# Side-chain swaps in a minibinder against SEC13

The target is the protein transport protein SEC13, from Dikarya.

Target sequence: MDHKIFHAHGIGVNSVSWAPSSQPGSLVSANAGGKEGGVRRFVTGGSDNLLRVWGWDQASLSYKVEGAPLQGHGDWVRDVAWSPTVLQKSYISSASQDKTVRIWTSSAASSPGQWESKVLQFEREVWRVSWSLSGNVLAVSGGDNKVSLWKENLRGEWECVKEIEE

Starting minibinder: GYDDRDFDDYPVTPGSSLRAKEDLAKDVVIALFRAEEFPMSRKKRARIVRKSMKAMKKLKKAGLPPEILALIRQLADEVAEKFGL

The predicted pose of the binder on its target:
Amino acid sequence: MDHKIFHAHGIGVNSVSWAPSSQPGSLVSANAGGKEGGVRRFVTGGSDNLLRVWGWDQASLSYKVEGAPLQGHGDWVRDVAWSPTVLQKSYISSASQDKTVRIWTSSAASSPGQWESKVLQFEREVWRVSWSLSGNVLAVSGGDNKVSLWKENLRGEWECVKEIEE
Amino acid sequence: GYDDRDFDDYPVTPGSSLRAKEDLAKDVVIALFRAEEFPMSRKKRARIVRKSMKAMKKLKKAGLPPEILALIRQLADEVAEKFGL
């Protein structure tokens, strides 16, 4: 069996971000250790317009792509960020030259490897996304030399709550 | 270009923020993926692998989580094996 990591994005990975650590059955048992409890999933984004989620595969003892690529962006993915939130939902944000940010969610109630996205539209290419330490604020910057801050409301909709000139 | 970065120029020490350490780690991982994915000279691939391993040791001393260091090592080893470095 081939244990090697092969082509992530074909014409270039542009960004990587790690998921928060977690342990089976306990939120208080976060572990940076080896194979027995501290394996971190990560996400890549690249110039094939895709995101890919990676996890540890015990059978091959290597990282492998989990599921299908996350499709939706119409141009290069420039940046990705996995939210540090350790609740029941996982959030990934992606910034693209297609002038959008996509916020991808996956929950324990959905099938493994299923991600849904919500789209934030911008006037210029988007270069960077980052999460606050708690994961409740998303910072976005792009070609307009502005940083915008976004929060999810109780209906699951994302709203810009502040905009800062750079 | 993008793969011309000298990881020694990153201001990462044991006292640096987690973000600074993660920024270096992200760029190392990206460089290794690109060294596998893009056509380039054997000498350039060897340089990227060497610089990445040096950066990994720096990040290890700085306390970066072992699973992130293991990813860097796996990618570096795969590039070296694939291209006979």
């Amino acid at each position: 069996m081939d244990h090697k990591i092969f082509h992530a994005h074909g014409i270039g990975v542009n960004s990587v971000s790690w998921a928060p650590s977690s342990q089976p059955g306990s939120l208080v048992s976060a572990n940076a250790g080896g194979k027995e409890g501290g394996v971190r999933r990560f996400v890549t984004g690249g110039s094939d317009n895709l995101l890919r989620v990676w996890g540890w595969d015990q059978a091959s003892l290597s990282y492998k792509v989990e599921g299908a690529p996350l499709q939706g962006h119409g141009d290069w993915v420039r940046d990705v960020a996995w939210s540090p939130t350790v609740l029941q939902k996982s959030y990934i944000s992606s910034a693209s030259q297609d002038k959008t940010v996509r916020i991808w969610t996956s929950s324990a109630a959905s099938s493994p490897g299923q991600w849904e996205s919500k789209v934030l539209q911008f006037e210029r290419e988007v270069w960077r996304v980052s999460w606050s330490l708690s994961g409740n604020v998303l910072a976005v910057s792009g070609g307009d030399n502005k940083v915008s801050l976004w929060k999810e409301n109780l209906r699951g909709e994302w709203e810009c709550v502040k905009e800062i000139e750079e | 270009g993008y793969d011309d970065r000298d990881f020694d120029d990153y201001p990462v020490t044991p006292g640096s923020s987690l973000r600074a350490k993660e920024d270096l780690a992200k760029d190392v991982v990206i460089a290794l993926f690109r060294a596998e994915e893009f056509p380039m000279s054997r000498k350039k691939r060897a340089r990227i692998v060497r610089k990445s391993m040096k950066a990994m040791k720096k990040l290890k001393k700085a306390g970066l989580p072992p699973e992130i260091l293991a990813l860097i090592r796996q990618l570096a080893d795969e590039v070296a094996e694939k291209f006979g470095l």

All structures and binding outcomes described here were computed rather than measured.

## Helix 1 and the target's N-terminal loop

The first variant made the swap E36L in the binder's helix 1, where the glutamate had rested against target F6. Predicted affinity rose, and this variant became the running best. L36 lay against both I5 and F6 of the target, and the binder's E37 gained a hydrogen bond to the backbone of target G10. Leucine probably suited these two nonpolar side chains better than a charged group that is costly to strip of water.

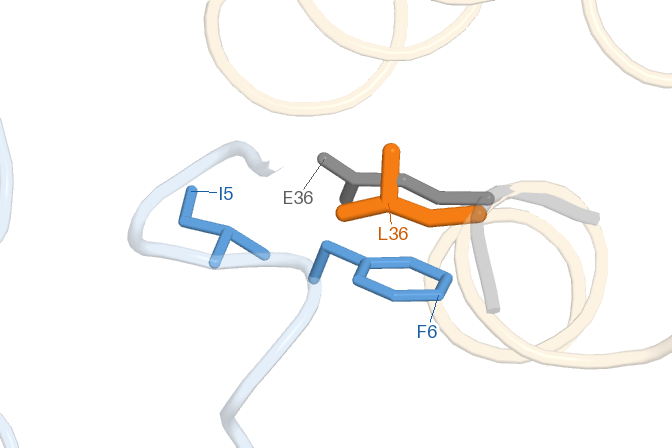
E36L beside target I5 and F6, with the old side chain in gray, the new one in orange and target residues in blue. Dashes in these pictures mark polar contacts in a single prediction; the discussion ignores those that don't recur across predictions.

Next door, E37D shortened a binder glutamate that had hydrogen-bonded to the backbone of target A8, H9 and G10 and leaned on A8 and H9. The variant ranked better, so D37 joined L36 in the running best. The aspartate kept the backbone bonds to A8 and H9 and stayed against H9, but lost the bond to G10. The contacts alone do not explain the gain. Possibly the shorter acid held the same loop while giving up less freedom of motion.

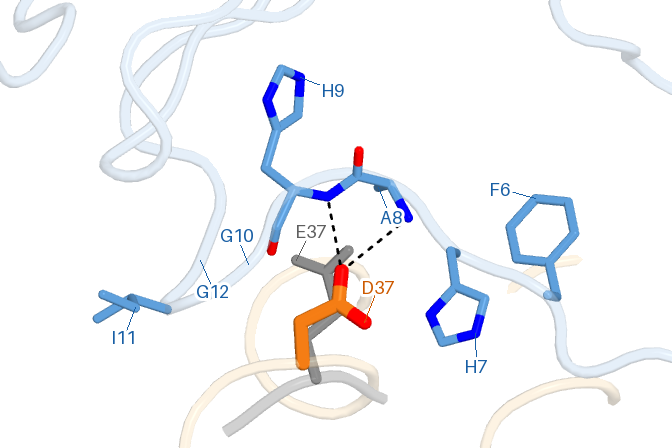
E37D with the target stretch from F6 to G12.

## The helix ends and the target from M1 to N14

Near the end of the binder's helix 3, K82L replaced a lysine that only grazed target F6 and H7. Predicted binding was reduced, and the lysine stayed. L82 made no lasting contact with the target. Elsewhere, binder E22 gained a salt bridge to target R40, while binder D37 no longer rested on H9. A largely exposed position may simply favor a charged side chain over a greasy one.

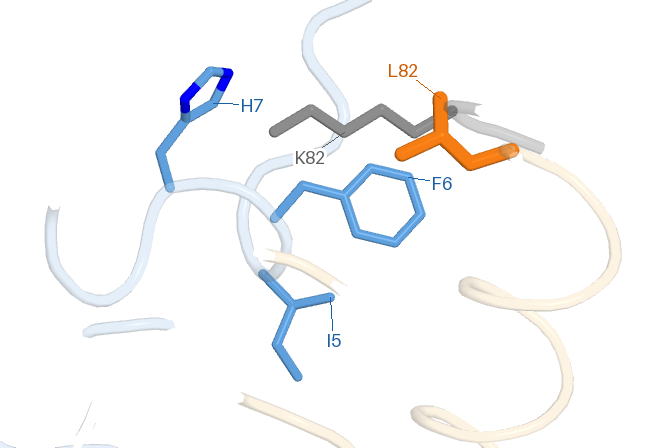
K82L near target I5, F6 and H7.

R34E reversed the charge of a helix 1 arginine that had hydrogen-bonded to target N14 and the backbone of V13. Predicted affinity fell sharply, and the swap was discarded. E34 only brushed V13, and the binder's V29, I30 and F33 lost contact with target W18, V16 and W54, respectively. Binder R19 also came near the similarly charged target R128. Arginine can donate hydrogen bonds to a backbone carbonyl, whereas a carboxylate cannot, so the swap probably removed an anchor for the whole helix.

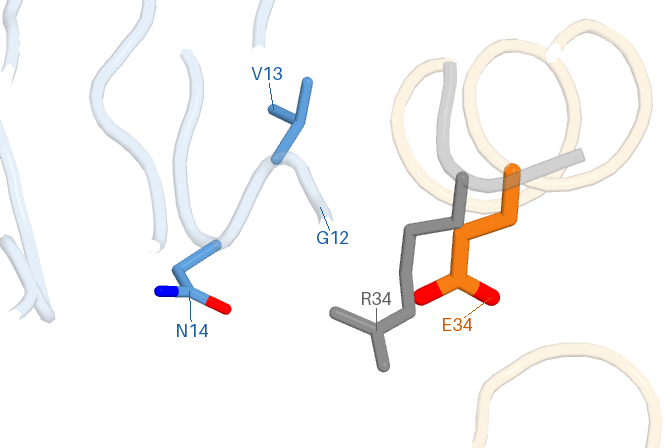
R34E facing target G12, V13 and N14.

The following variant, D37Q, put a longer, neutral amide in place of the binder aspartate that held the backbone of target A8 and H9. By the model, it was far less likely to bind, and D37 was retained. Q37 hydrogen-bonded to the backbone of target V13 instead, while binder R34 lost its own bond there. New contacts from binder K26 to target V16 and D79 did not make up for this. Both glutamate and aspartate had held the A8 and H9 backbone, which suggests that this loop favors a carboxylate.

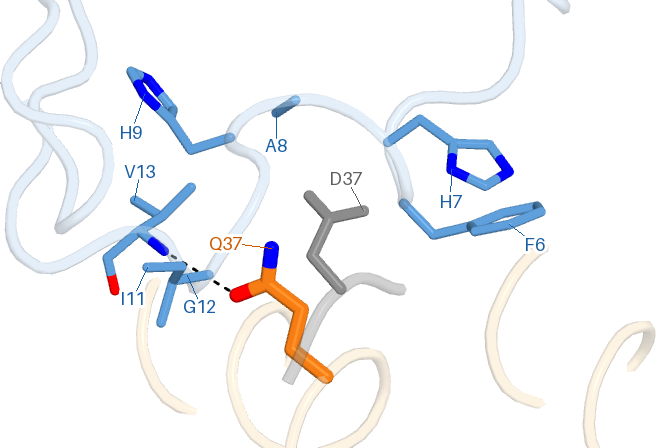
D37Q with target F6 to H9 and I11 to V13.

K82F placed an aromatic ring where the binder's lysine lightly touched target F6 and H7. This variant ranked worse than the running best and was set aside. F82 did find partners, target M1 and H3, and a few polar contacts appeared elsewhere. However, binder I30 came away from target V16, and binder D37 lost its bond to A8 and its contact with H9. Contact with the target's presumably mobile terminus may have been worth less than the hold lost along helix 1.

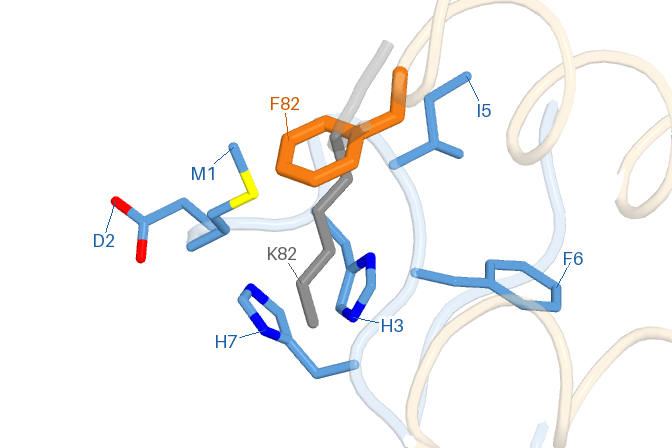
K82F with target M1 to H3 and I5 to H7.

In the loop after the binder's helix 1, F38N exchanged a phenylalanine that lay against target I11 for a small amide. Predicted binding was essentially unchanged, and the running best kept F38. N38 hydrogen-bonded to the backbone of I11, while binder D37 and E78 picked up contacts with target A8 and K4, respectively. A polar contact apparently stood in for a nonpolar one at about equal value.

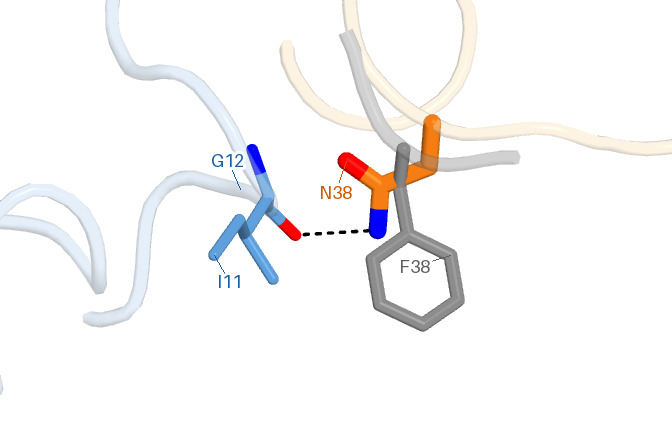
F38N next to target I11 and G12.

## Helix 3 along target H3 to F6

E78N changed a helix 3 glutamate that had been resting on target F6. The swap was predicted to stabilize the complex, and it entered the running best alongside L36 and D37. N78 nestled against target K4, I5 and F6 and hydrogen-bonded to the backbone of I5. Its binder neighbors gained too: Q74 bonded to the backbone of target H3, L75 met I5, and E81 met K4. A short amide, able to both donate and accept hydrogen bonds, probably let the helix settle closer along this stretch.

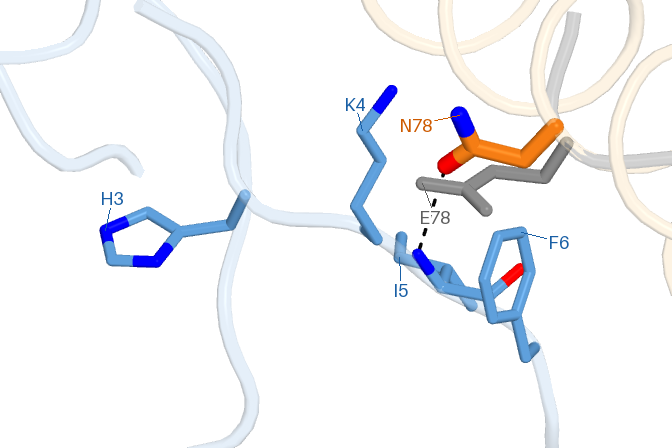
E78N beside target H3, K4, I5 and F6.

One turn earlier in the binder helix, Q74D replaced a glutamine that bonded to the backbone of target H3 and Y63 and touched I5 and S62. Predicted affinity fell, so Q74 remained. D74 made only glancing contact with target L61 and S62, and binder E22 met target W18 while K26 left it. Aspartate was probably too short to bridge the two target segments, and it lacked the amide's ability to donate a hydrogen bond.

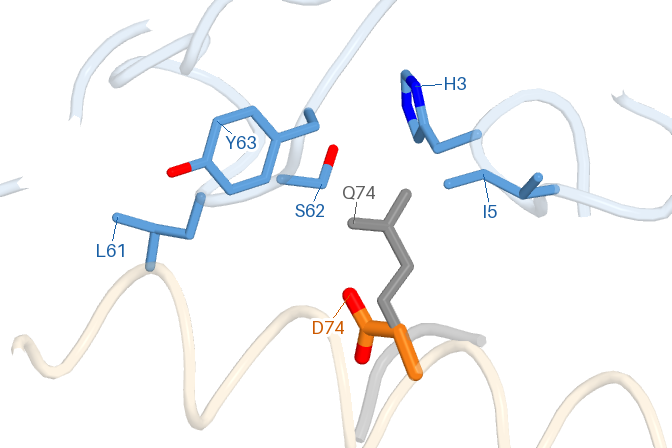
Q74D among target H3, I5, L61, S62 and Y63.

## Helix 1 over target V16 and W18

V29L enlarged a binder valine that sat against both V16 and W18 on a target strand. The variant ranked far worse and was dropped. L29 touched only W18. Binder E22 and K26 made new contacts, but farther along the helix F33 lost target T44, L36 lost I5, and D37 lost a hydrogen bond to H7. The extra bulk likely shifted the helix out of a snug fit, showing how even a conservative swap can disturb contacts two turns away.

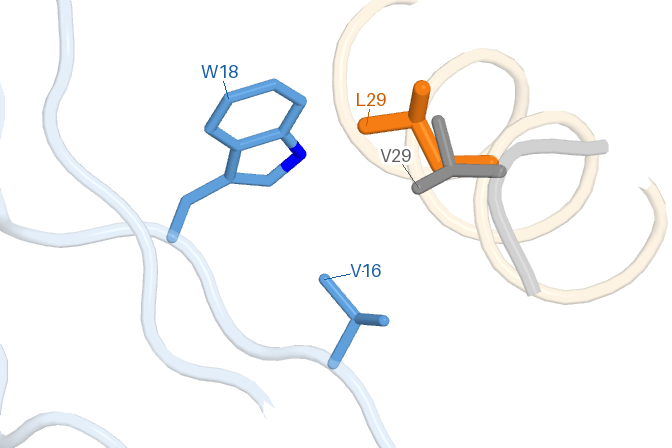
V29L against target V16 and W18.

K26R kept the positive charge of a binder lysine that lay on target W18. Predicted affinity held about level, and the swap was not carried forward. R26 rested on target V16 instead. Either long, basic side chain seemed able to cover part of this strand, with one contact traded for another.

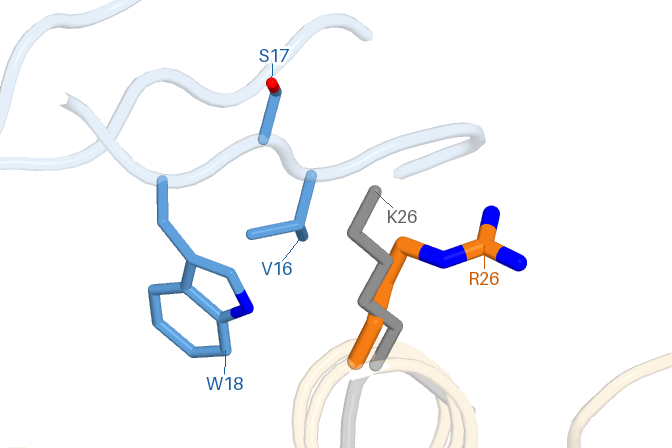
K26R near target V16, S17 and W18.

The adjacent swap, A25M, lengthened a binder alanine that was only just within reach of target W18. By the model, the variant was about as likely to bind as the running best, which kept A25. M25 settled onto W18, but binder K26 and L71 came off that ring and V29 left target V16. Binder E22, K26 and P65 found target L27, V16 and V39, respectively. The methionine appeared to redistribute contact around a tryptophan that was already well covered.

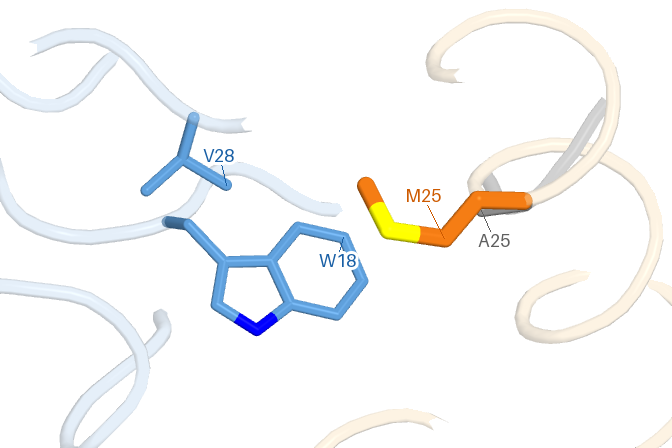
A25M with target W18 and V28.

## The binder's ends and the pocket at target T44 and W54

K82M was made in a running best that now carried N78, where the binder's lysine both touched target F6 and hydrogen-bonded to its backbone. The swap was predicted to destabilize the complex, and K82 stayed. M82 preserved the contact with F6 but not the hydrogen bond. Leucine, phenylalanine and methionine had all ranked below lysine here, which points to a preference for its charged tip. The bond alone is unlikely to be the whole reason, since it was absent in the earlier comparisons.

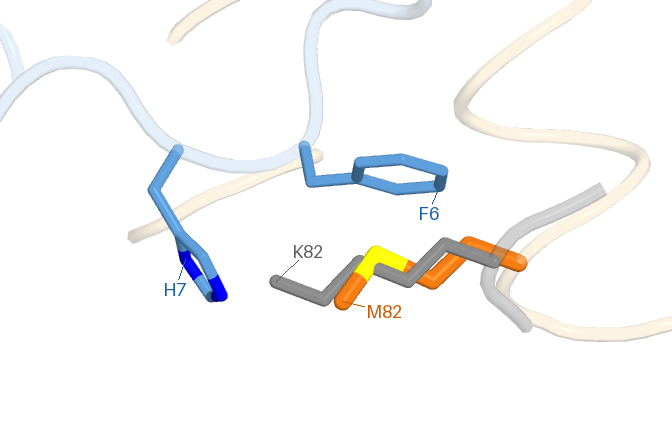
K82M beside target F6 and H7.

At the binder's N-terminus, Y2R replaced a loop tyrosine that had no persistent partner on the target. Predicted binding was about the same, and Y2 was left in place. R2 likewise formed no stable contact, so the position probably lay too far from the interface to matter.

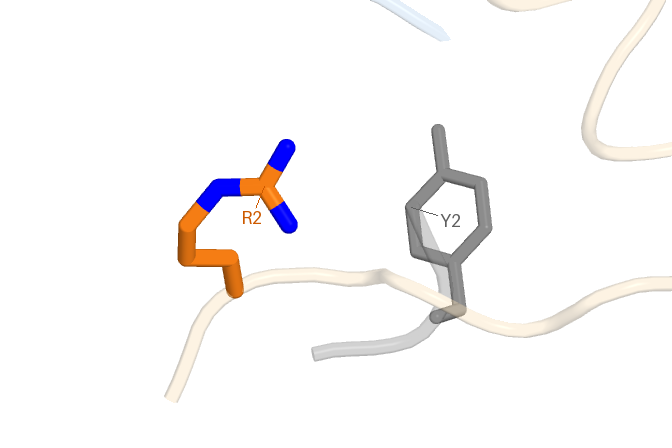
Y2R, with the old binder laid onto the new pose and no target residue close enough to be drawn.

F33Q put a polar side chain in place of the helix 1 phenylalanine nested among target A8, V13, F42, T44 and W54. Predicted affinity dropped steeply, and F33 was kept. The model could not place this variant on the target with confidence, so no new contacts could be assigned. Glutamine presumably could neither fill the largely nonpolar pocket nor satisfy its amide group there.

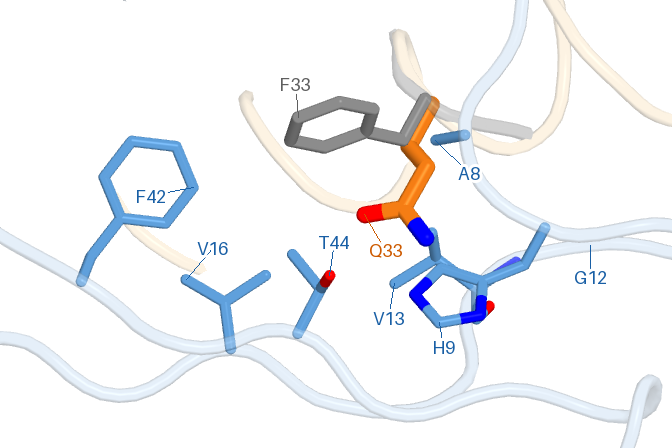
F33Q, with the variant laid onto the earlier design's pose, among target A8, H9, G12, V13, V16, F42 and T44.

## The complex as a whole

The best design overall carried E36L, E37D and E78N. It ranked far better than the starting minibinder, and its interface was predicted with confidence.

Final sequence: GYDDRDFDDYPVTPGSSLRAKEDLAKDVVIALFRALDFPMSRKKRARIVRKSMKAMKKLKKAGLPPEILALIRQLADNVAEKFGL

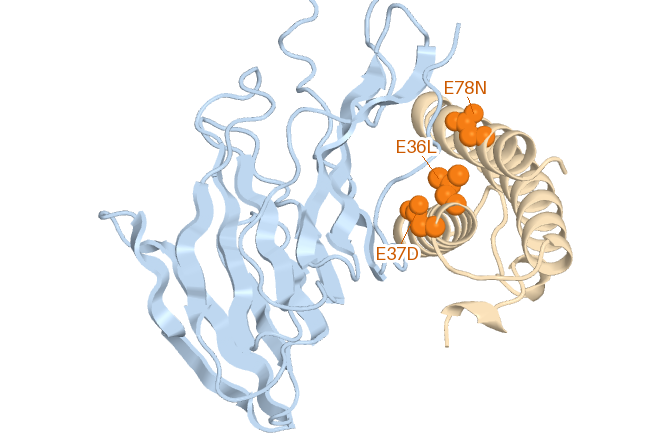
The final complex, with the target in pale blue, the binder in pale orange and the side chains that differ from the start as orange spheres.

## What SEC13 favored in a binder

On the binder's helix 1, the predictions favored a large nonpolar ring at position 33, in the pocket lined by target V13, F42 and W54, and a compact valine at 29 over V16 and W18. They also favored leucine at 36 against target I5 and F6. Polar anchors completed this face: arginine at 34 for target V13 and N14, and a short acid at 37 for the backbone of A8 and H9.

On helix 3, the predictions favored amides facing the target backbone, with glutamine at 74 spanning H3 and Y63 and asparagine at 78 beside I5, followed by lysine at 82. Binder I30, I68, L71 and L75 supplied further nonpolar contacts but were never varied. Binder positions 2, 25, 26 and 38 each tolerated the one swap tried, without predicted benefit.

The changes to avoid, by the model, were above all extra bulk at binder position 29, a polar side chain at 33, charge reversal at 34 and a neutral amide at 37. A short acid at 74 and nonpolar side chains at 82 were also disfavored. Added contacts did little for predicted binding when existing ones were lost in exchange.